The target was a GFA family protein from Alphaproteobacteria.

Target sequence: MAYQGGCLCGKVRYTANTDRQDLSRCHCKQCRQWGGAFDSLGLKHANLTITSGEELIKWYLSSDVARRGFCQECGTNLFWQADRHPEWSQFIAVSAGTLDEPTNTVLTKHIFCAHNGDYYEITDDLTQFPEDG

Starting binder: LAELLRRVSEAQANIKDIGELEELMDAFRAALREHAKANGMSFDAESALLYLSIIKYYIRKYAAASPGDREGIRQKMAESLAKVREHVERL

All structures and binding outcomes here were computed, not measured.

Round 1 made the substitution F28Y in the binder's second helix, where F28 had no steady contact with the target. The predicted outcome was a gain in binding, and the variant became the working design. Y28 made no steady contact either, and the binder's H87 lost a hydrogen bond to target D64, so the contacts did not explain the gain.

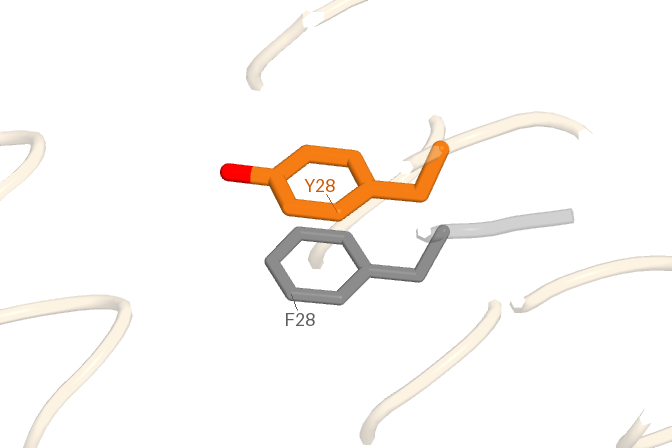
F28Y, with no target residue near enough to draw; close-ups show the old side chain in gray, the new in orange and target residues in blue. These views use one predicted model apiece and draw its polar contacts as dashes; only those that persist from model to model count as bonds in the text.

Round 2 tried F43H in the third helix, where F43 lay against target L61, S62, S63 and D64. The edited binder was predicted to bind far less strongly and was set aside. It could not be placed on the target with confidence. A smaller, more polar ring may have covered this stretch less well than phenylalanine.

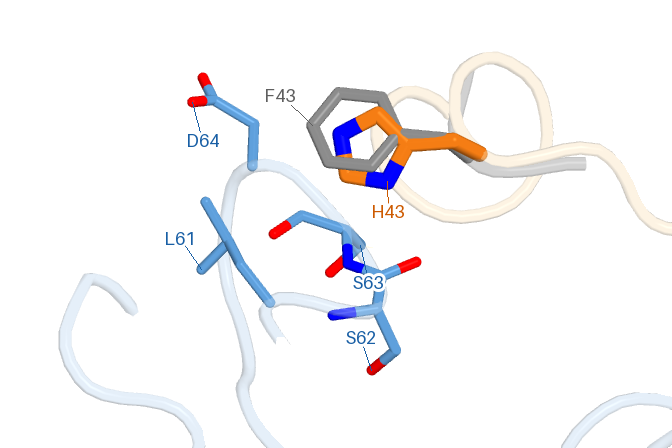
F43H laid onto the earlier design's pose, beside target L61, S62, S63 and D64.

Round 3 introduced M41G in the loop before the third helix, where M41 rested on target K29 and Q30. The substitution boosted predicted affinity and was kept. G41 only grazed target K29 and H115, and a close approach between like charges, binder K83 and target R84, disappeared. Removing the side chain may have let the loop settle more comfortably against the target.

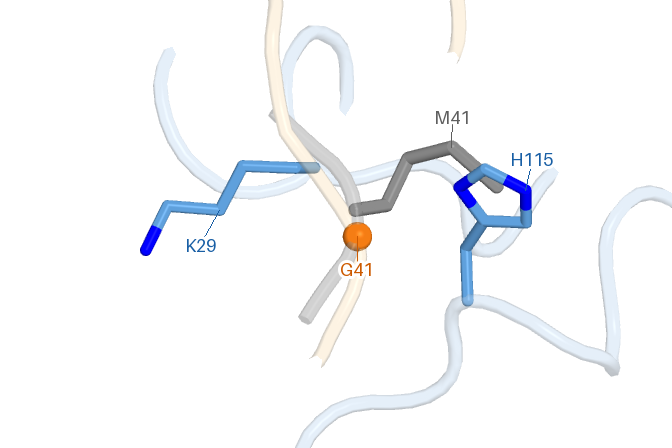
M41G near target K29 and H115, with the old binder laid onto the new pose.

Round 4 tested Y57H, farther along the third helix, where Y57 packed against target P86 and E87. The variant was expected to stick less well than the working design and was dropped. H57 kept both neighbors and added a hydrogen bond to E87, while binder H87 regained its bond to target D64. These bonds apparently did not make up for losing tyrosine's larger side chain.

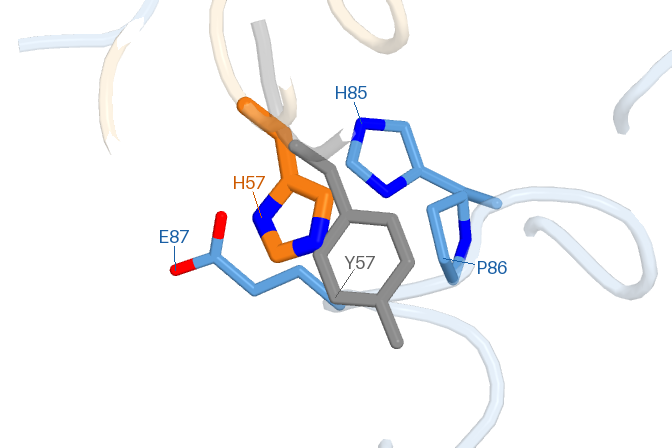
Y57H with target H85, P86 and E87.

Round 5 combined F43M+I54S. In the working design's model, F43 now touched target Q30, and I54 sat against target V65, H85 and P86. The computed result was a large loss of binding, and neither substitution was kept. No reliable pose emerged. Serine would leave the largely nonpolar patch under I54 poorly covered, and methionine lacks the flat ring of F43, but the blame could not be apportioned.

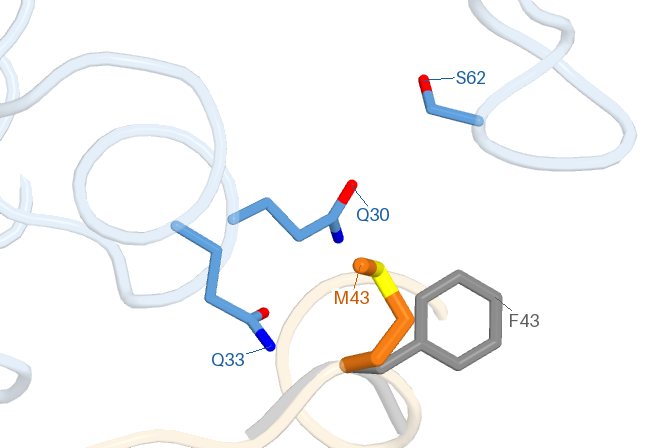
F43M laid onto the earlier design's pose, near target Q30, Q33 and S62.

Round 6 made E46Y in the third helix. E46 touched target C28, K29 and H115, and hydrogen-bonded to H115 and the backbone of K29 and Q30. The variant was predicted to bind much more weakly and was discarded. Its position on the target was uncertain. Tyrosine probably could not replace the carboxylate in this polar site, and its bulk may have added crowding.

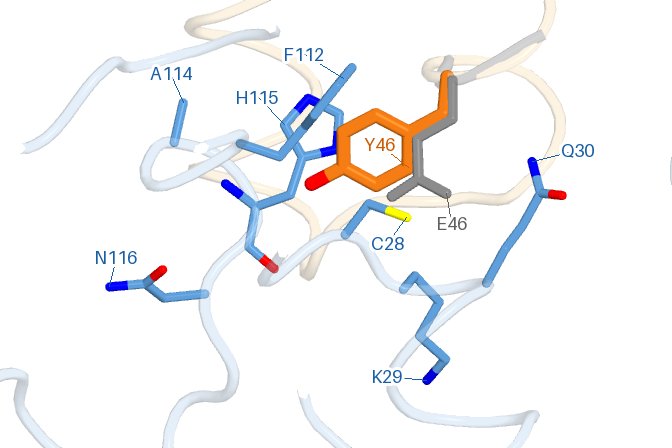
E46Y laid onto the earlier design's pose, among target residues including C28, K29, Q30 and H115.

Round 7 tried L49I, also in the third helix, where L49 leaned on target E131. The substitution raised predicted affinity and joined F28Y and M41G in the working design. I49 packed against target F112 instead, and binder K56 gained a hydrogen bond to the backbone of target G133, although binder K83 again approached target R84. Moving a nonpolar side chain off an acidic residue may have helped.

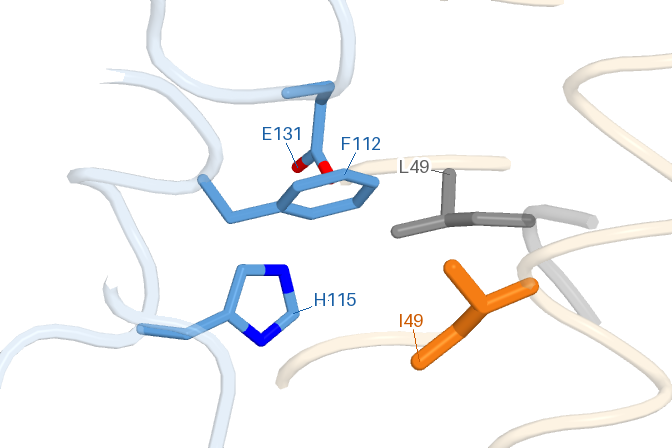
L49I with target F112, H115 and E131.

Round 8 tested Y57F, removing the hydroxyl from the ring that lay on target P86 and E87. In the prediction, this binder held the target far less well than the working design, which stayed unchanged. F57 lay against target P130 instead, and binder K56 lost its bond to target G133. With histidine also disfavored, the site seemed to need both the ring size and the polar tip of tyrosine, though Y57 itself showed no hydrogen bond to the target.

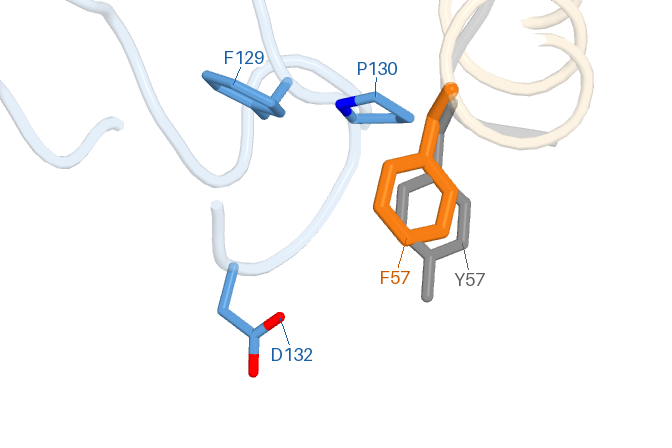
Y57F near target F129, P130 and D132, with the old binder laid onto the new pose.

Round 9 paired R29N+Y58M. R29, in the second helix, reached target E131, and Y58, in the third, rested on target P86. The predicted outcome was a steep loss of binding, so the pair was rejected. N29 scarcely reached E131, M58 still touched P86, and the bond from binder K56 to target G133 was lost. Removing a positive charge near the target's acidic tail or an aromatic ring from the proline could each have been costly, but neither was tested alone.

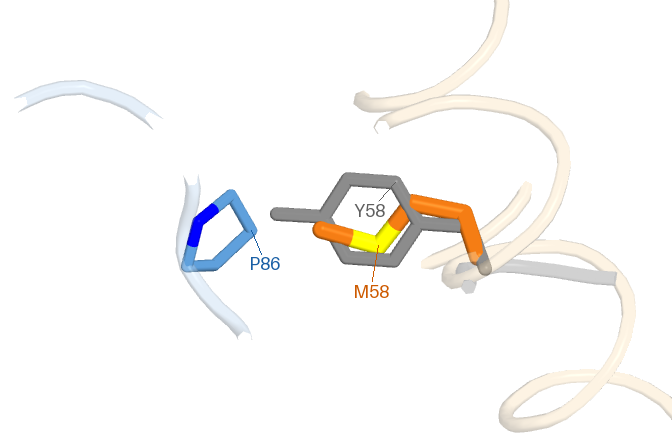
Y58M beside target P86.

Round 10 made S47Q in the third helix, where S47 sat against target D64 and hydrogen-bonded to its backbone. The edited binder was expected to bind far less strongly and was not retained. It had no dependable pose. A serine bonded to the target's backbone implies a close approach, probably too close for the longer glutamine.

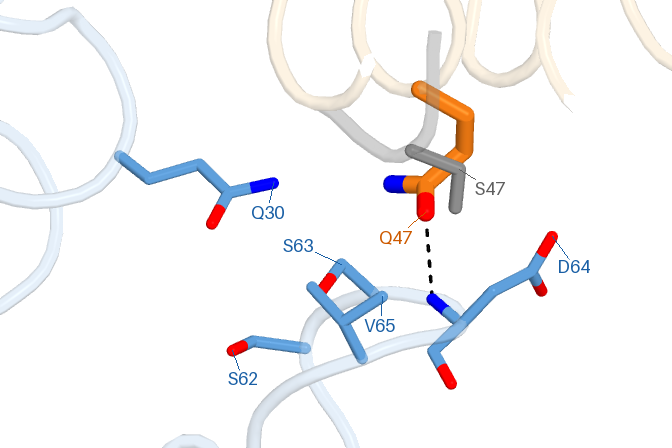
S47Q with target Q30, S62, S63, D64 and V65.

Round 11 combined L32T+I49S. L32, in the second helix, had no steady target contact, while I49 packed against target F112. Together the substitutions improved predicted affinity, and both entered the working design. T32 made no steady contact, and S49 only brushed target F112 and H115. Binder R29 gained a salt bridge to target D132, and binder K83 no longer crowded target R84. Better charge pairing may explain the gain, though neither substitution could be credited alone. Nonpolar packing on F112 appeared dispensable.

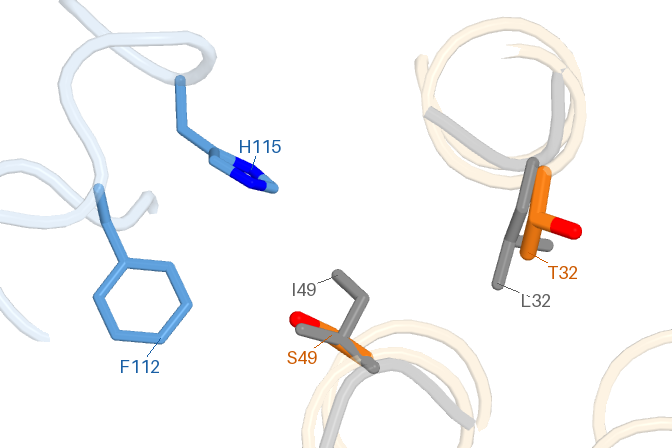
L32T+I49S, with target F112 and H115.

Round 12 tested N39G+F43H. N39, in the binder's loop, had no steady target contact, and F43 covered target S62, S63 and D64. The variant was modelled as sticking far less well than the working design and was dropped. G39 made no steady contact, H43 reached only S62 and S63, and binder H87 also came away from target D64. The reduced coverage was consistent with round 2, but this pair did not isolate its cause.

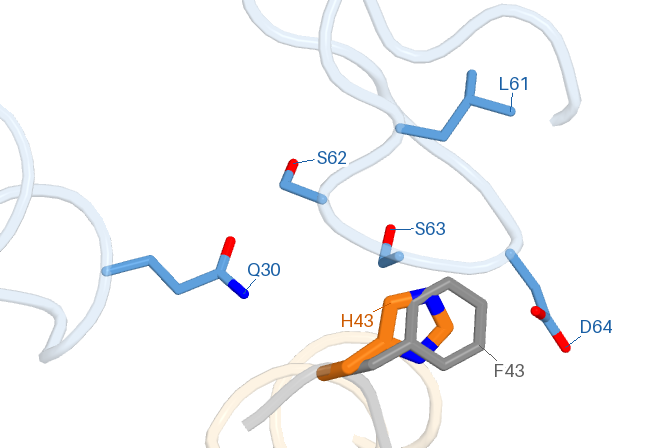
F43H with target Q30, L61, S62, S63 and D64.

Round 13 tried E46Q, with E46 now lying against target Q30 and S63. The computed outcome was a large loss of binding, and glutamate stayed. Q46 made only glancing contact with target C28 and Q30. Hydrogen bonds were also lost from the binder's G41 backbone to target Q30, from binder Y51 to target D64, and from binder S53 to target D132. Because glutamine nearly matches glutamate in size, this result and round 6 suggested that the carboxylate itself mattered.

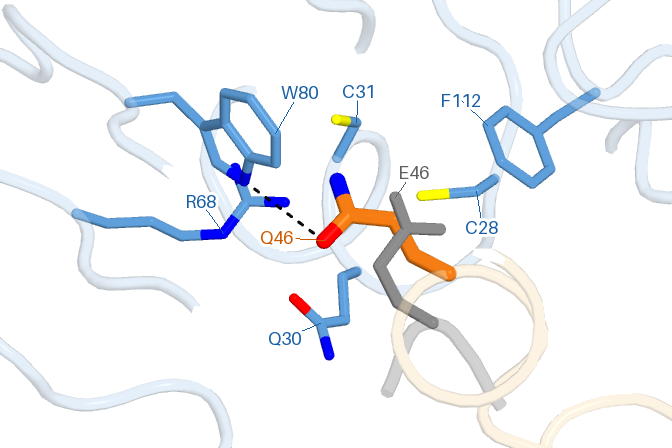
E46Q near target residues including C28, Q30, R68 and W80, with the old binder laid onto the new pose.

Round 14 made F43H alone, again replacing the ring on target S62, S63 and D64. It was predicted to bind much less strongly and was discarded. The pose shifted, with H43 lying against target K29 and Q30 and hydrogen-bonding to Q33. Binder R33, A36 and E46 found new contacts, but the salt bridge from binder R29 to target D132 and the bond from binder G41 to target Q30 were among those lost. Phenylalanine seemed to help hold the binder in register.

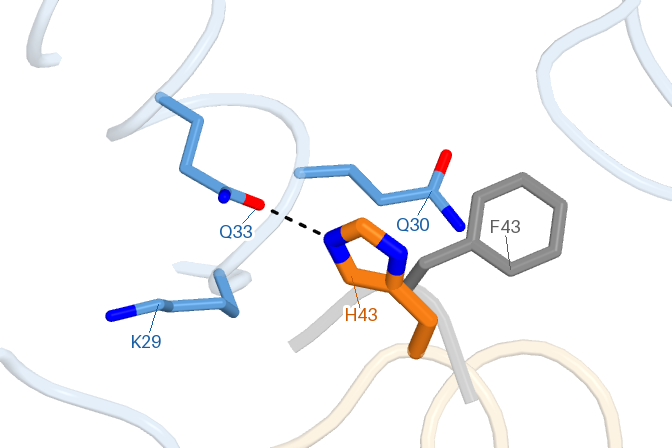
F43H near target K29, Q30 and Q33, with the old binder laid onto the new pose.

Round 15 tested N39G alone, at the loop position with no steady target contact. The substitution sharply compromised predicted affinity and was not kept. No trustworthy pose was found, and the contacts offered no explanation. Another glycine beside the binder's G40 and G41 may have made the loop too flexible. Each half of the round 12 pair had thus proved unfavorable by itself.

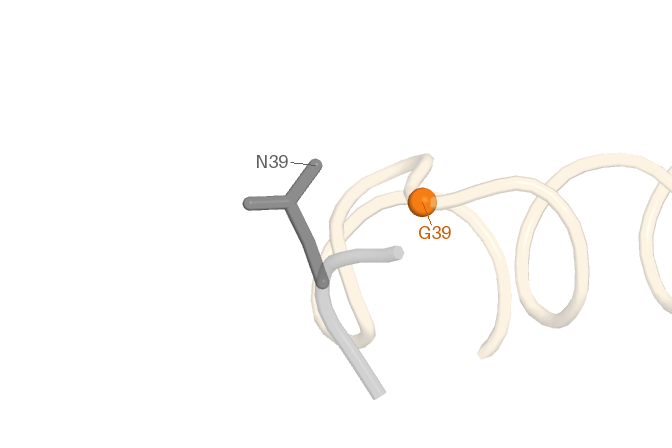
N39G laid onto the earlier design's pose, with no target residue near enough to draw.

Round 16 introduced S53N in the third helix, where S53 hydrogen-bonded to target H85 and D132. The variant was expected to stick far less well than the working design and was set aside. Its binding mode could not be modelled with confidence. Asparagine can also form hydrogen bonds, but its larger amide probably did not fit the geometry that suited a short hydroxyl.

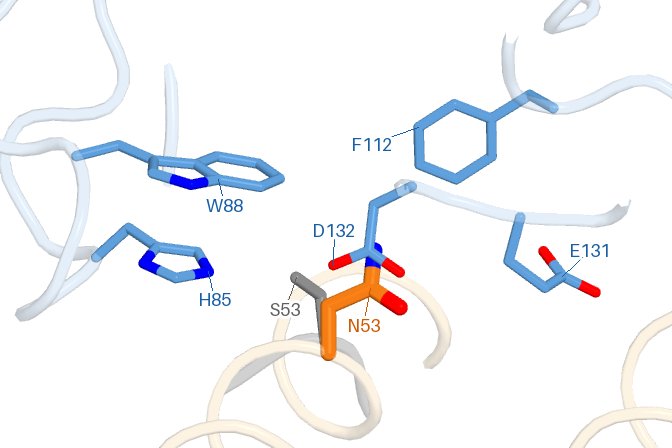
S53N laid onto the earlier design's pose, among target H85, W88, F112, E131 and D132.

Round 17 made A31V in the second helix, where A31 had no steady target contact. The predicted outcome was a large loss of binding, and alanine stayed. V31 made no steady contact either. Binder S42 gained hydrogen bonds to target Q30 and Q33, but binder R29 lost its salt bridge to target D132, binder R33 left target A114, and binder G41 lost its bond to Q30. The effect was presumably indirect, perhaps because a branched side chain disturbed the helix or its packing.

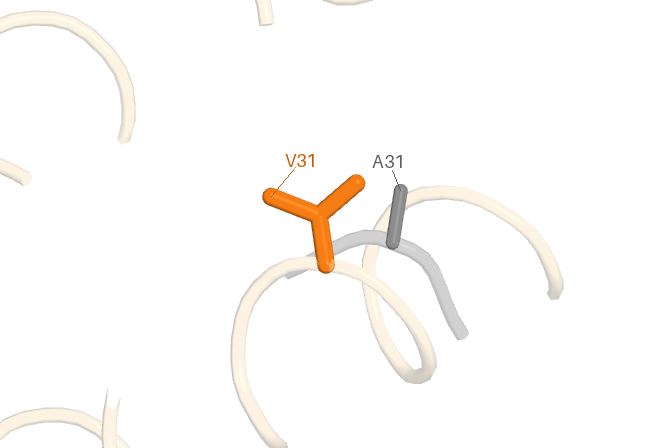
A31V, with the old binder laid onto the new pose and no target residue near enough to draw.

The best design overall came from round 11 and carried F28Y+L32T+M41G+L49S relative to the start. It was predicted to bind far better than the starting binder, with a confidently modelled interface.

Final binder: LAELLRRVSEAQANIKDIGELEELMDAYRAATREHAKANGGSFDAESASLYLSIIKYYIRKYAAASPGDREGIRQKMAESLAKVREHVERL

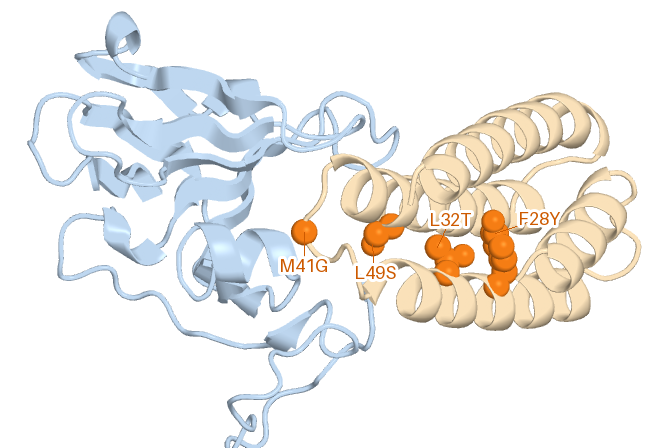
The final complex, with the target in pale blue, the binder in pale orange and side chains that differ from the start as orange spheres.

For this target, the predictions favored an interface carried by the binder's third helix. They favored phenylalanine at 43 against target S62 to D64, glutamate at 46 near target Q30, and tyrosine at 57 on target P86 and E87. They also favored serines for close hydrogen bonds, at 47 to the backbone of target D64 and at 53 to target H85 and D132. Between these, binder L50, Y51, I54 and Y58 covered the surface formed by target V65, W80, H85 and P86, although none was varied alone.

Positive side chains met the target's acidic residues in the best model: binder R29 and R33 paired with E131, R29 and K56 with D132, R60 with E87, and K83 with D64. Glycine was favored at binder position 41, where its backbone bonded to target Q30, and position 49 did not need a large nonpolar side chain when paired with T32. The predictions argued against enlarging either close-fitting serine, removing the charge at 46, or swapping the rings at 43 and 57 even for near relatives. They also disfavored glycine at 39 and valine at 31, positions that mattered without steadily touching the target.